Side-chain replacements in a minibinder to a lipoyl-binding domain-containing protein

The target is a lipoyl-binding domain-containing protein from Carnobacteriaceae, possibly a single domain of it.

Target sequence: MTIRYSDNGLWVQKAGNEYTLGLSIKGQDDLGEVMFVDLTDTAATIEKNETLIGVEAAKAVTELTAPFAGKLVRKNEGLSENPEALNSTNYSENWIAVLSNVDETEFNALSEKEPQIG

Starting binder sequence: DEEYLESINIEEDDSFEEAYEKAKAAHRFVAKRMFKVFRKNKNDPEKYEELFKLQQKTVDVVRKMKAAENPEELKEVIREFKEVFRELIRIENR

Modelled complex:
């Protein structure tokens, strides 16, 4: 099971043909405490840089976008009622979406090392 | 709209849980609009700075909500969310 990191603060975990995206520790540090998540209606096919969710946090109000294209398998629907899940360091809690039909070259271009905090 | 938010009030017979749900509803209403106004004004540095200051106040109100121990504290939280929303609309309309 392989994990990599996007420049915009996501961890990405490959398991078979599925790629799970979540908020990395670097992403959490950049945003500060998350207070609200806007679960955007997401098309079945996701383009690179398409919005996955809107986030309101202590340091930023922004959109978290897909680092690559893919087919939406599922989203963490609980984030709307429990945005504090994004503040957890547990990947089973801070995940955002699962994509399939991802170009593995795009995944392999992501960093194997989590960026430094600060 | 603003009319919905103004209708959110803690009643004398509300339990703490009922009052807390009302405060959460007020927060969610403000937060949805805040996100939209931020997005529309990301290329206006002066408005963006005003919005960021308002968001910092909103963060403080959310922290008060989470720390609240009685309905009276939540009544104040709701009043503060209503103030945030009014300022948000003033910024949006300039």

All structures and binding changes described here are computed predictions, not measurements.

The first variant, H27V, is predicted to bind less well than the starting design, which remains the current lead. H27, in the binder's second helix, rests against target M35, whereas valine makes no lasting contact. A short, nonpolar side chain appears to be a poor substitute here.

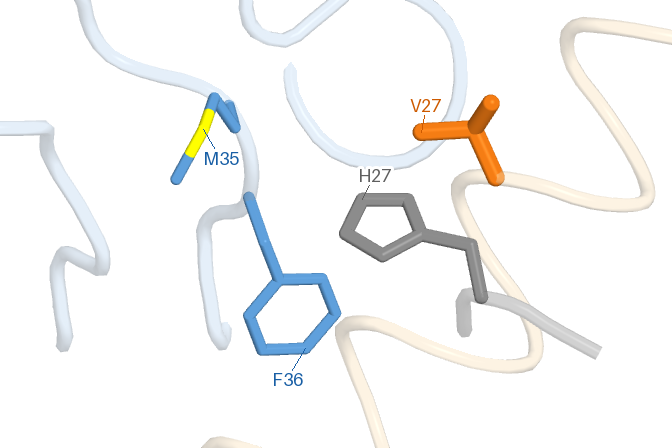
H27V near target M35 and F36, with the old side chain in gray, the new one in orange and target residues in blue. Each close-up shows one of several predicted models, with close polar atoms joined by dashes; the text follows the consensus of the predictions, so the two can differ.

In the R28V variant, predicted recognition of the target is essentially intact, and the lead stays as it is. The arginine only grazes target F36, S80 and E81, and valine keeps a glancing contact with F36. The long, charged side chain seems to contribute little.

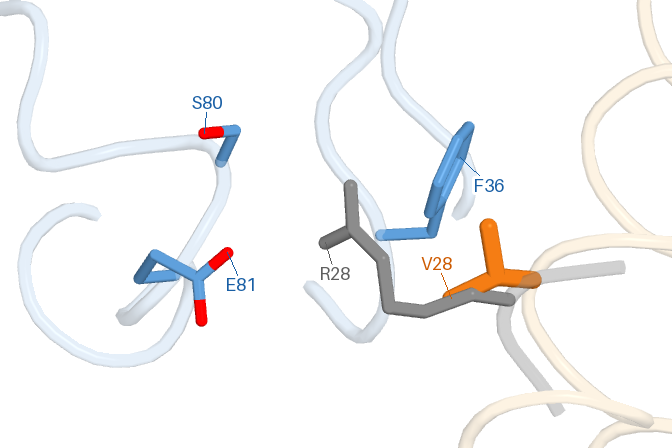
R28V with target F36, S80 and E81.

The double replacement R28A and M34N looks like an improvement in the model and becomes the current lead. Alanine settles against target F36, while N34 only brushes target E56, on which methionine packs, and V61. Elsewhere, binder K24 and K32 gain salt bridges to target E81 and D38, and binder H27 gains a hydrogen bond to E56, although binder F35 loses its packing on target E63. Smaller side chains may let the helix seat more closely, but neither replacement can be credited alone.

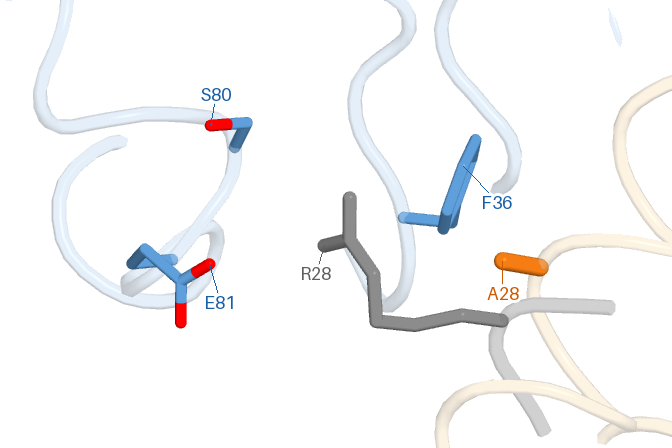
R28A with target F36, S80 and E81.

With H27M, predicted binding falls below that of the current lead. Histidine now packs on target M35 and F36 and hydrogen bonds to E56, and methionine holds none of these contacts. The binder's K24 and K32 salt bridges also disappear, as does the packing of its Q55 on E56. Since both valine and the longer methionine fare worse, position 27 probably needs polar character as well as reach.

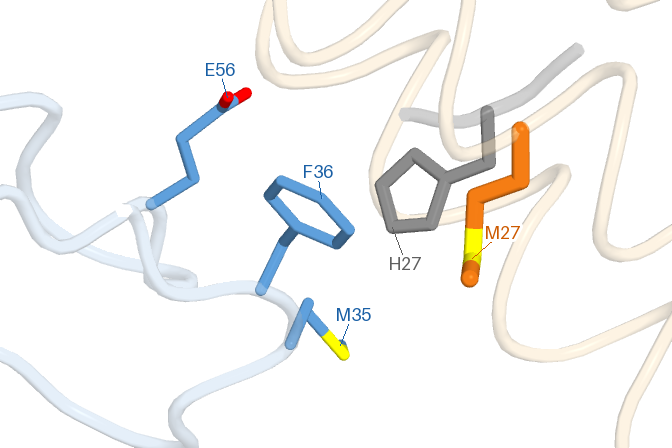
H27M with target M35, F36 and E56.

In the variant combining A31V and F52Y, recognition is predicted to be poorer, and neither is kept. Valine retains the alanine's contact with target F36 and extends to E56, while in the third helix tyrosine loosens the phenylalanine's packing on target K59. Binder Q55 trades its hydrogen bond to the backbone of target A57 for one to E56. Crowding at position 31 is plausible, but this pair alone cannot separate the two effects.

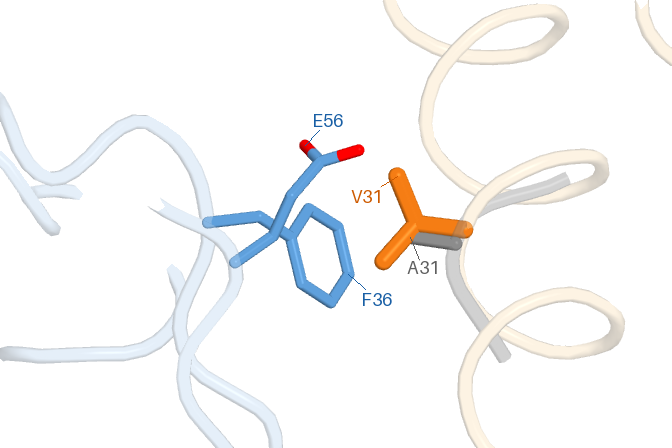
A31V with target F36 and E56.

The V59K variant looks like a large step backward in predicted binding. Valine, in the third helix, lies against target M35 and A58. Lysine keeps only M35, and new packing of binder H27 on target E56 does not compensate. The likely cost is placing a long, charged side chain on a nonpolar patch, where it would have to shed water.

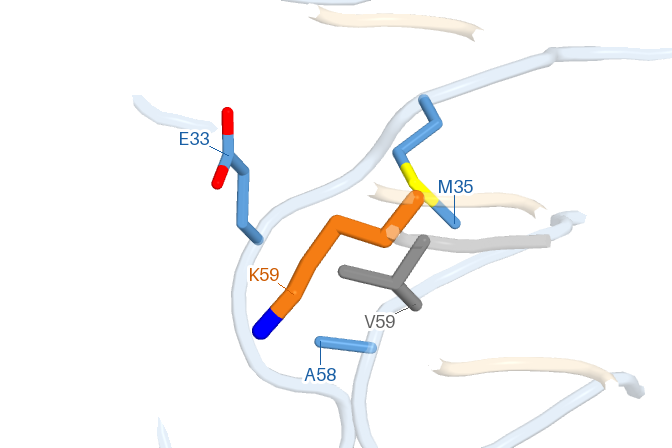
V59K with target E33, M35 and A58.

Q55H improves on the current lead in predicted binding and is carried forward. Like glutamine, histidine packs on target E56 and V61 and hydrogen bonds to the backbone of A57, while the salt bridge from binder K24 to target E81 drops out. These contacts do not explain the gain, though a rigid ring might hold the same arrangement more firmly.

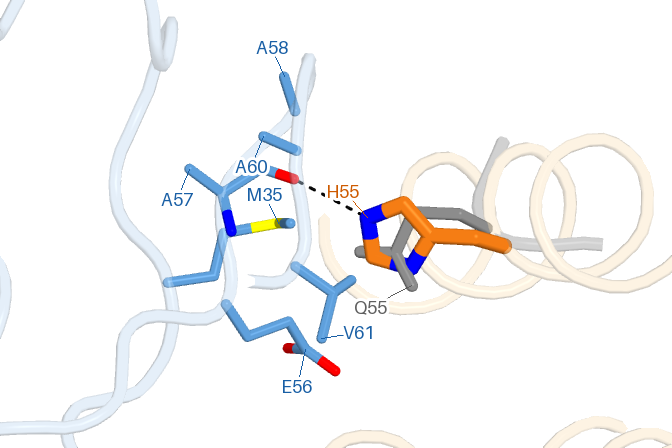
Q55H with target E56, A57 and V61 and their neighbours.

In the F35I variant, predicted recognition is better, and isoleucine joins the lead. Phenylalanine, in the second helix, contacts target G54 and V61. Isoleucine keeps both and adds F36 and V55, while binder R39 gains packing on target E63. A compact, branched side chain appears to fit the surface of these target strands better than a flat aromatic ring.

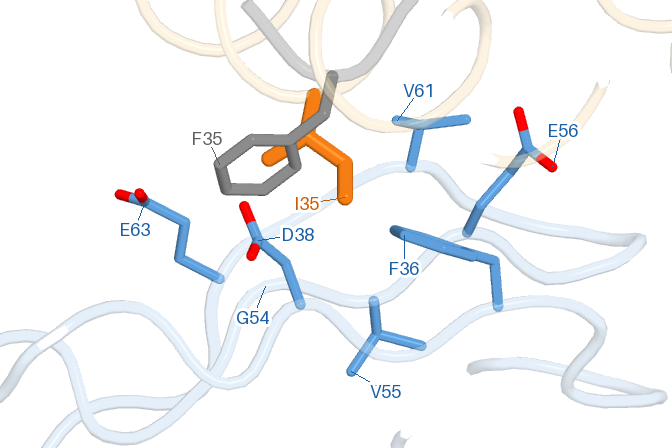
F35I with target F36, G54, V55, V61 and E63.

F52Y on its own leaves predicted binding about level with the current lead and is not adopted. Firm packing on target K59 gives way to light contact with A58 and K59, apparently at little cost. This points toward A31V as the cause of the earlier paired loss, although the lead has changed in the meantime.

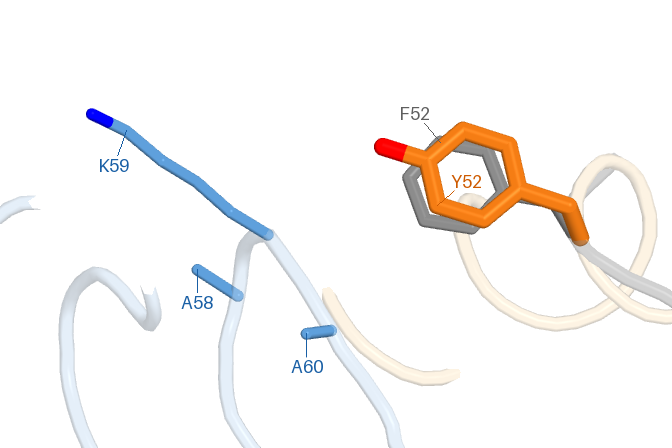
F52Y with target A58, K59 and A60.

The K82R variant looks neutral in the model, and lysine stays. Position 82 lies in the binder's fourth helix, where neither side chain holds a contact with the target. Little is expected from exchanging one positive residue for another away from the interface.

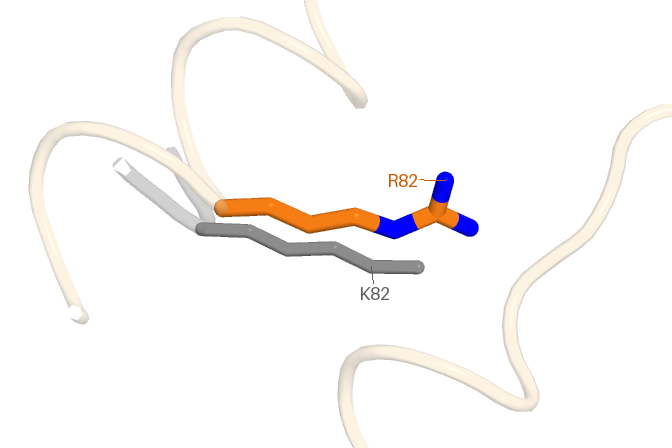
K82R, with no target residue near enough to be drawn.

In the I35A variant, recognition is predicted to be poorer, so isoleucine is retained. Its packing on target F36, G54, V55 and V61 shrinks to a faint contact with V61. Binder N34 also loses a hydrogen bond that it makes to target E56 in the lead, and binder R39 no longer packs on E63. The site thus seems to need filling, with alanine too small and phenylalanine less well shaped than isoleucine.

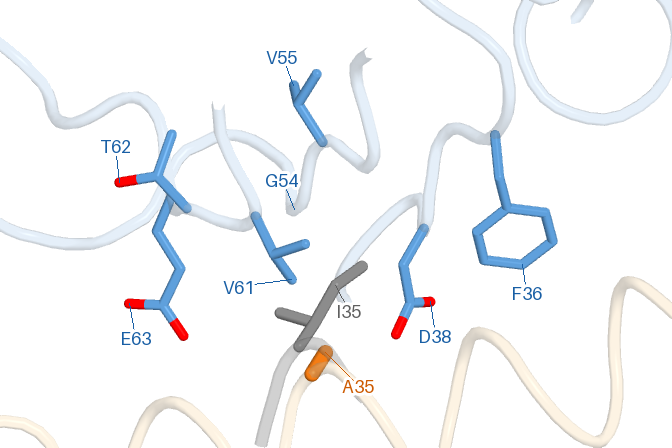
I35A with target F36, G54, V55, V61 and E63.

Together, R63H and K66S make no clear difference to predicted binding, and the lead is unchanged. Both original residues, in the third helix, form salt bridges with E33 in a target loop. Histidine substitutes a hydrogen bond, and serine makes no stable contact. These charge pairs appear dispensable, at least while a polar contact remains, perhaps because water competes for them.

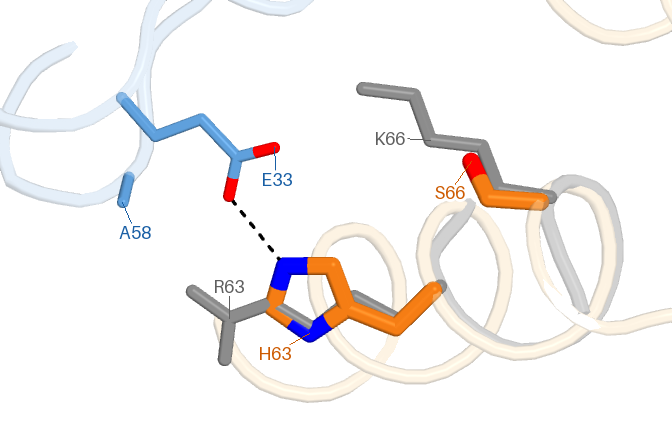
R63H and K66S with target E33 and A58.

The A28G variant looks about equal to the lead in the prediction and is set aside. Removing the methyl group leaves only a slight contact with target F36. Close packing from this position therefore seems inessential.

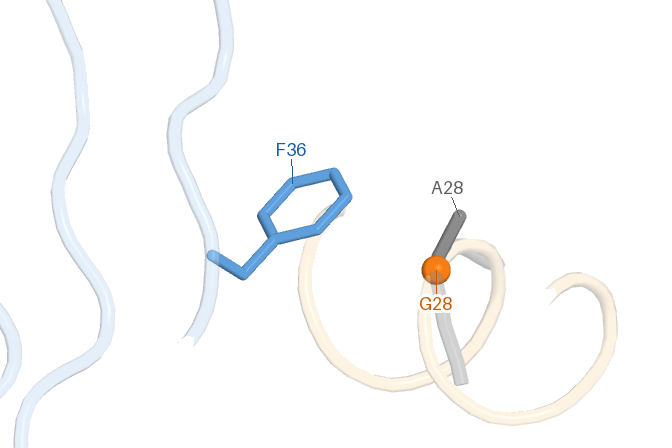
A28G with target F36.

In the K24R variant, predicted recognition is intact but no better, so lysine remains. The lysine, in the second helix, again forms its salt bridge with target E81 in the current lead. Arginine preserves that pairing and adds a hydrogen bond to the E81 backbone, without evident benefit.

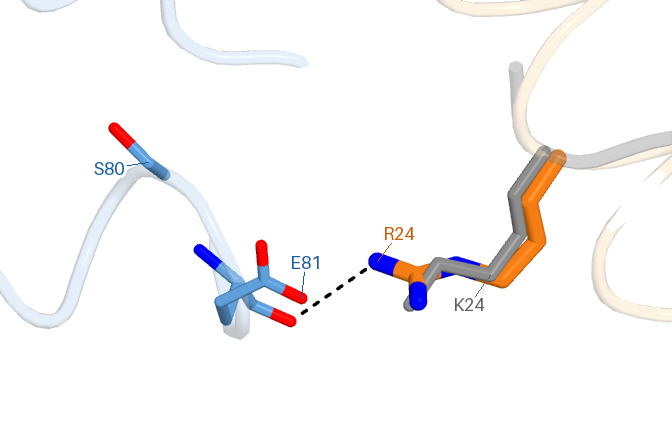
K24R with target S80 and E81.

A28P also brings no appreciable change in predicted binding and is not kept. Proline packs on target F36 as alanine does. The model tolerates it, although proline lacks a backbone amide hydrogen and usually destabilizes the interior of a helix.

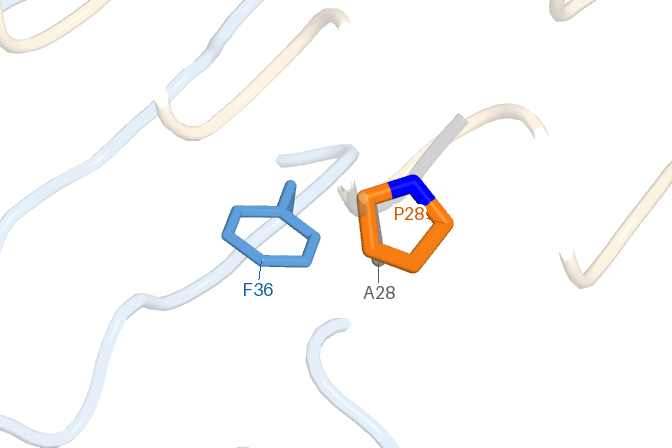
A28P with target F36.

The pairing of A28F and V62A looks like a step backward in the model, and the lead stands. Phenylalanine contacts target F36 and reaches P83, and binder K24 gains a hydrogen bond to the backbone of target E81. In the third helix, alanine still touches target M35, but with less nonpolar surface than valine. The loss could reflect a rigid ring at 28, thinner packing at 62, or both; the contacts do not decide.

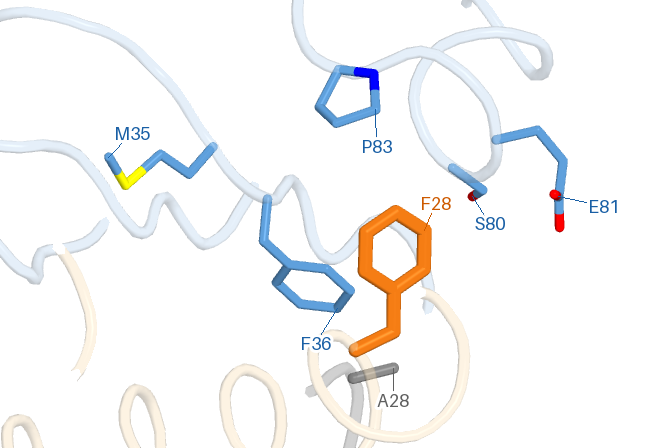
A28F with target F36, E81 and P83 and nearby residues.

In the R39Q variant, recognition is predicted to be about the same, and arginine stays. Glutamine keeps the packing on target E63 but gives up the salt bridge. As at target E33, the charge pairing seems to matter little.

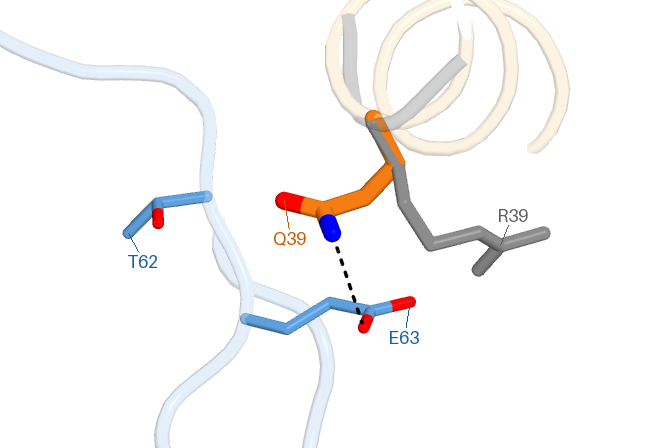
R39Q with target T62 and E63.

The combination of F38W and H55L is computed to bind about as well as the current lead and is not adopted. Tryptophan, in the second helix, extends the phenylalanine's contact with target V61 to A60. Leucine loses the histidine's packing on target E56 and its hydrogen bond to the A57 backbone, lying instead on K59, A60 and V61. Added nonpolar contact may offset the lost bond, or each replacement may be neutral.

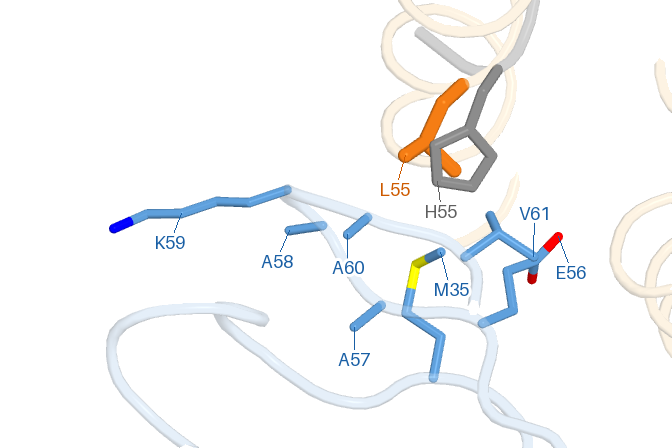
H55L with target E56, A57, K59, A60 and V61.

The H27Q variant looks like an even trade in the prediction, and histidine is retained. Packing on target M35 and the hydrogen bond to E56 give way to a hydrogen bond with the M35 backbone. Glutamine is tolerated where valine and methionine are not, which supports a preference for a side chain that can hydrogen bond.

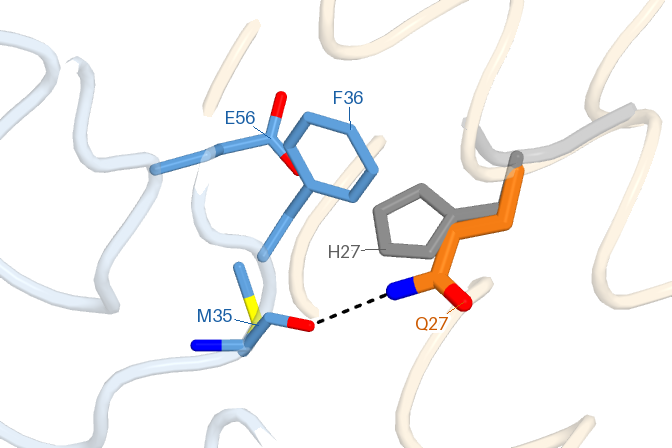
H27Q with target M35, F36 and E56.

The best design overall carries R28A, M34N, Q55H and F35I. It is predicted to bind far better than the starting design, and its interface is modelled with confidence.

Final binder sequence: DEEYLESINIEEDDSFEEAYEKAKAAHAFVAKRNIKVFRKNKNDPEKYEELFKLHQKTVDVVRKMKAAENPEELKEVIREFKEVFRELIRIENR

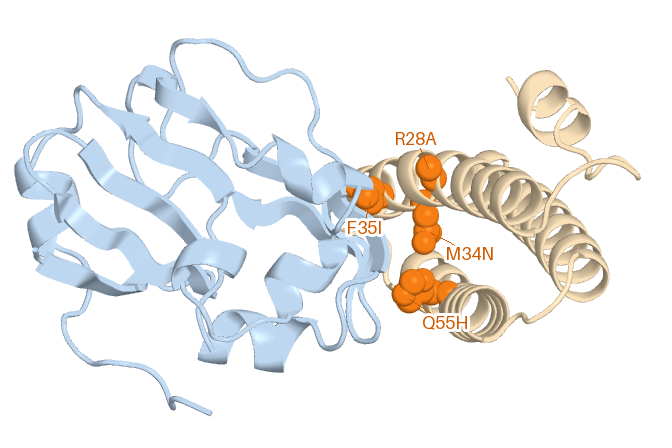
The final complex, with the target in pale blue, the binder in pale orange and the side chains that differ from the start as orange spheres.

The predictions favor a binder whose second and third helices cover the target's strand surface around M35, F36, G54 to A57 and V61. Binder positions 27, 35, 55 and 59 appear to carry this interface. Position 35 prefers isoleucine to a larger ring or a small methyl group, and position 59 strongly prefers compact, nonpolar valine to lysine against target M35. Position 27 favors a polar histidine or glutamine. Position 55 favors histidine over glutamine, with leucine matching it in the one combination tested, alongside W38. Alanine at 28 and asparagine at 34 are favored as a pair, although 28 also accepts glycine or proline.

The salt bridges to target E33 and E63 appear secondary, and an extra bond to E81 brings no predicted gain. The changes to avoid are lysine at 59, alanine at 35 and valine or methionine at 27. More tentatively, the predictions disfavor added bulk at 31 and an aromatic ring at 28 combined with a smaller residue at 62.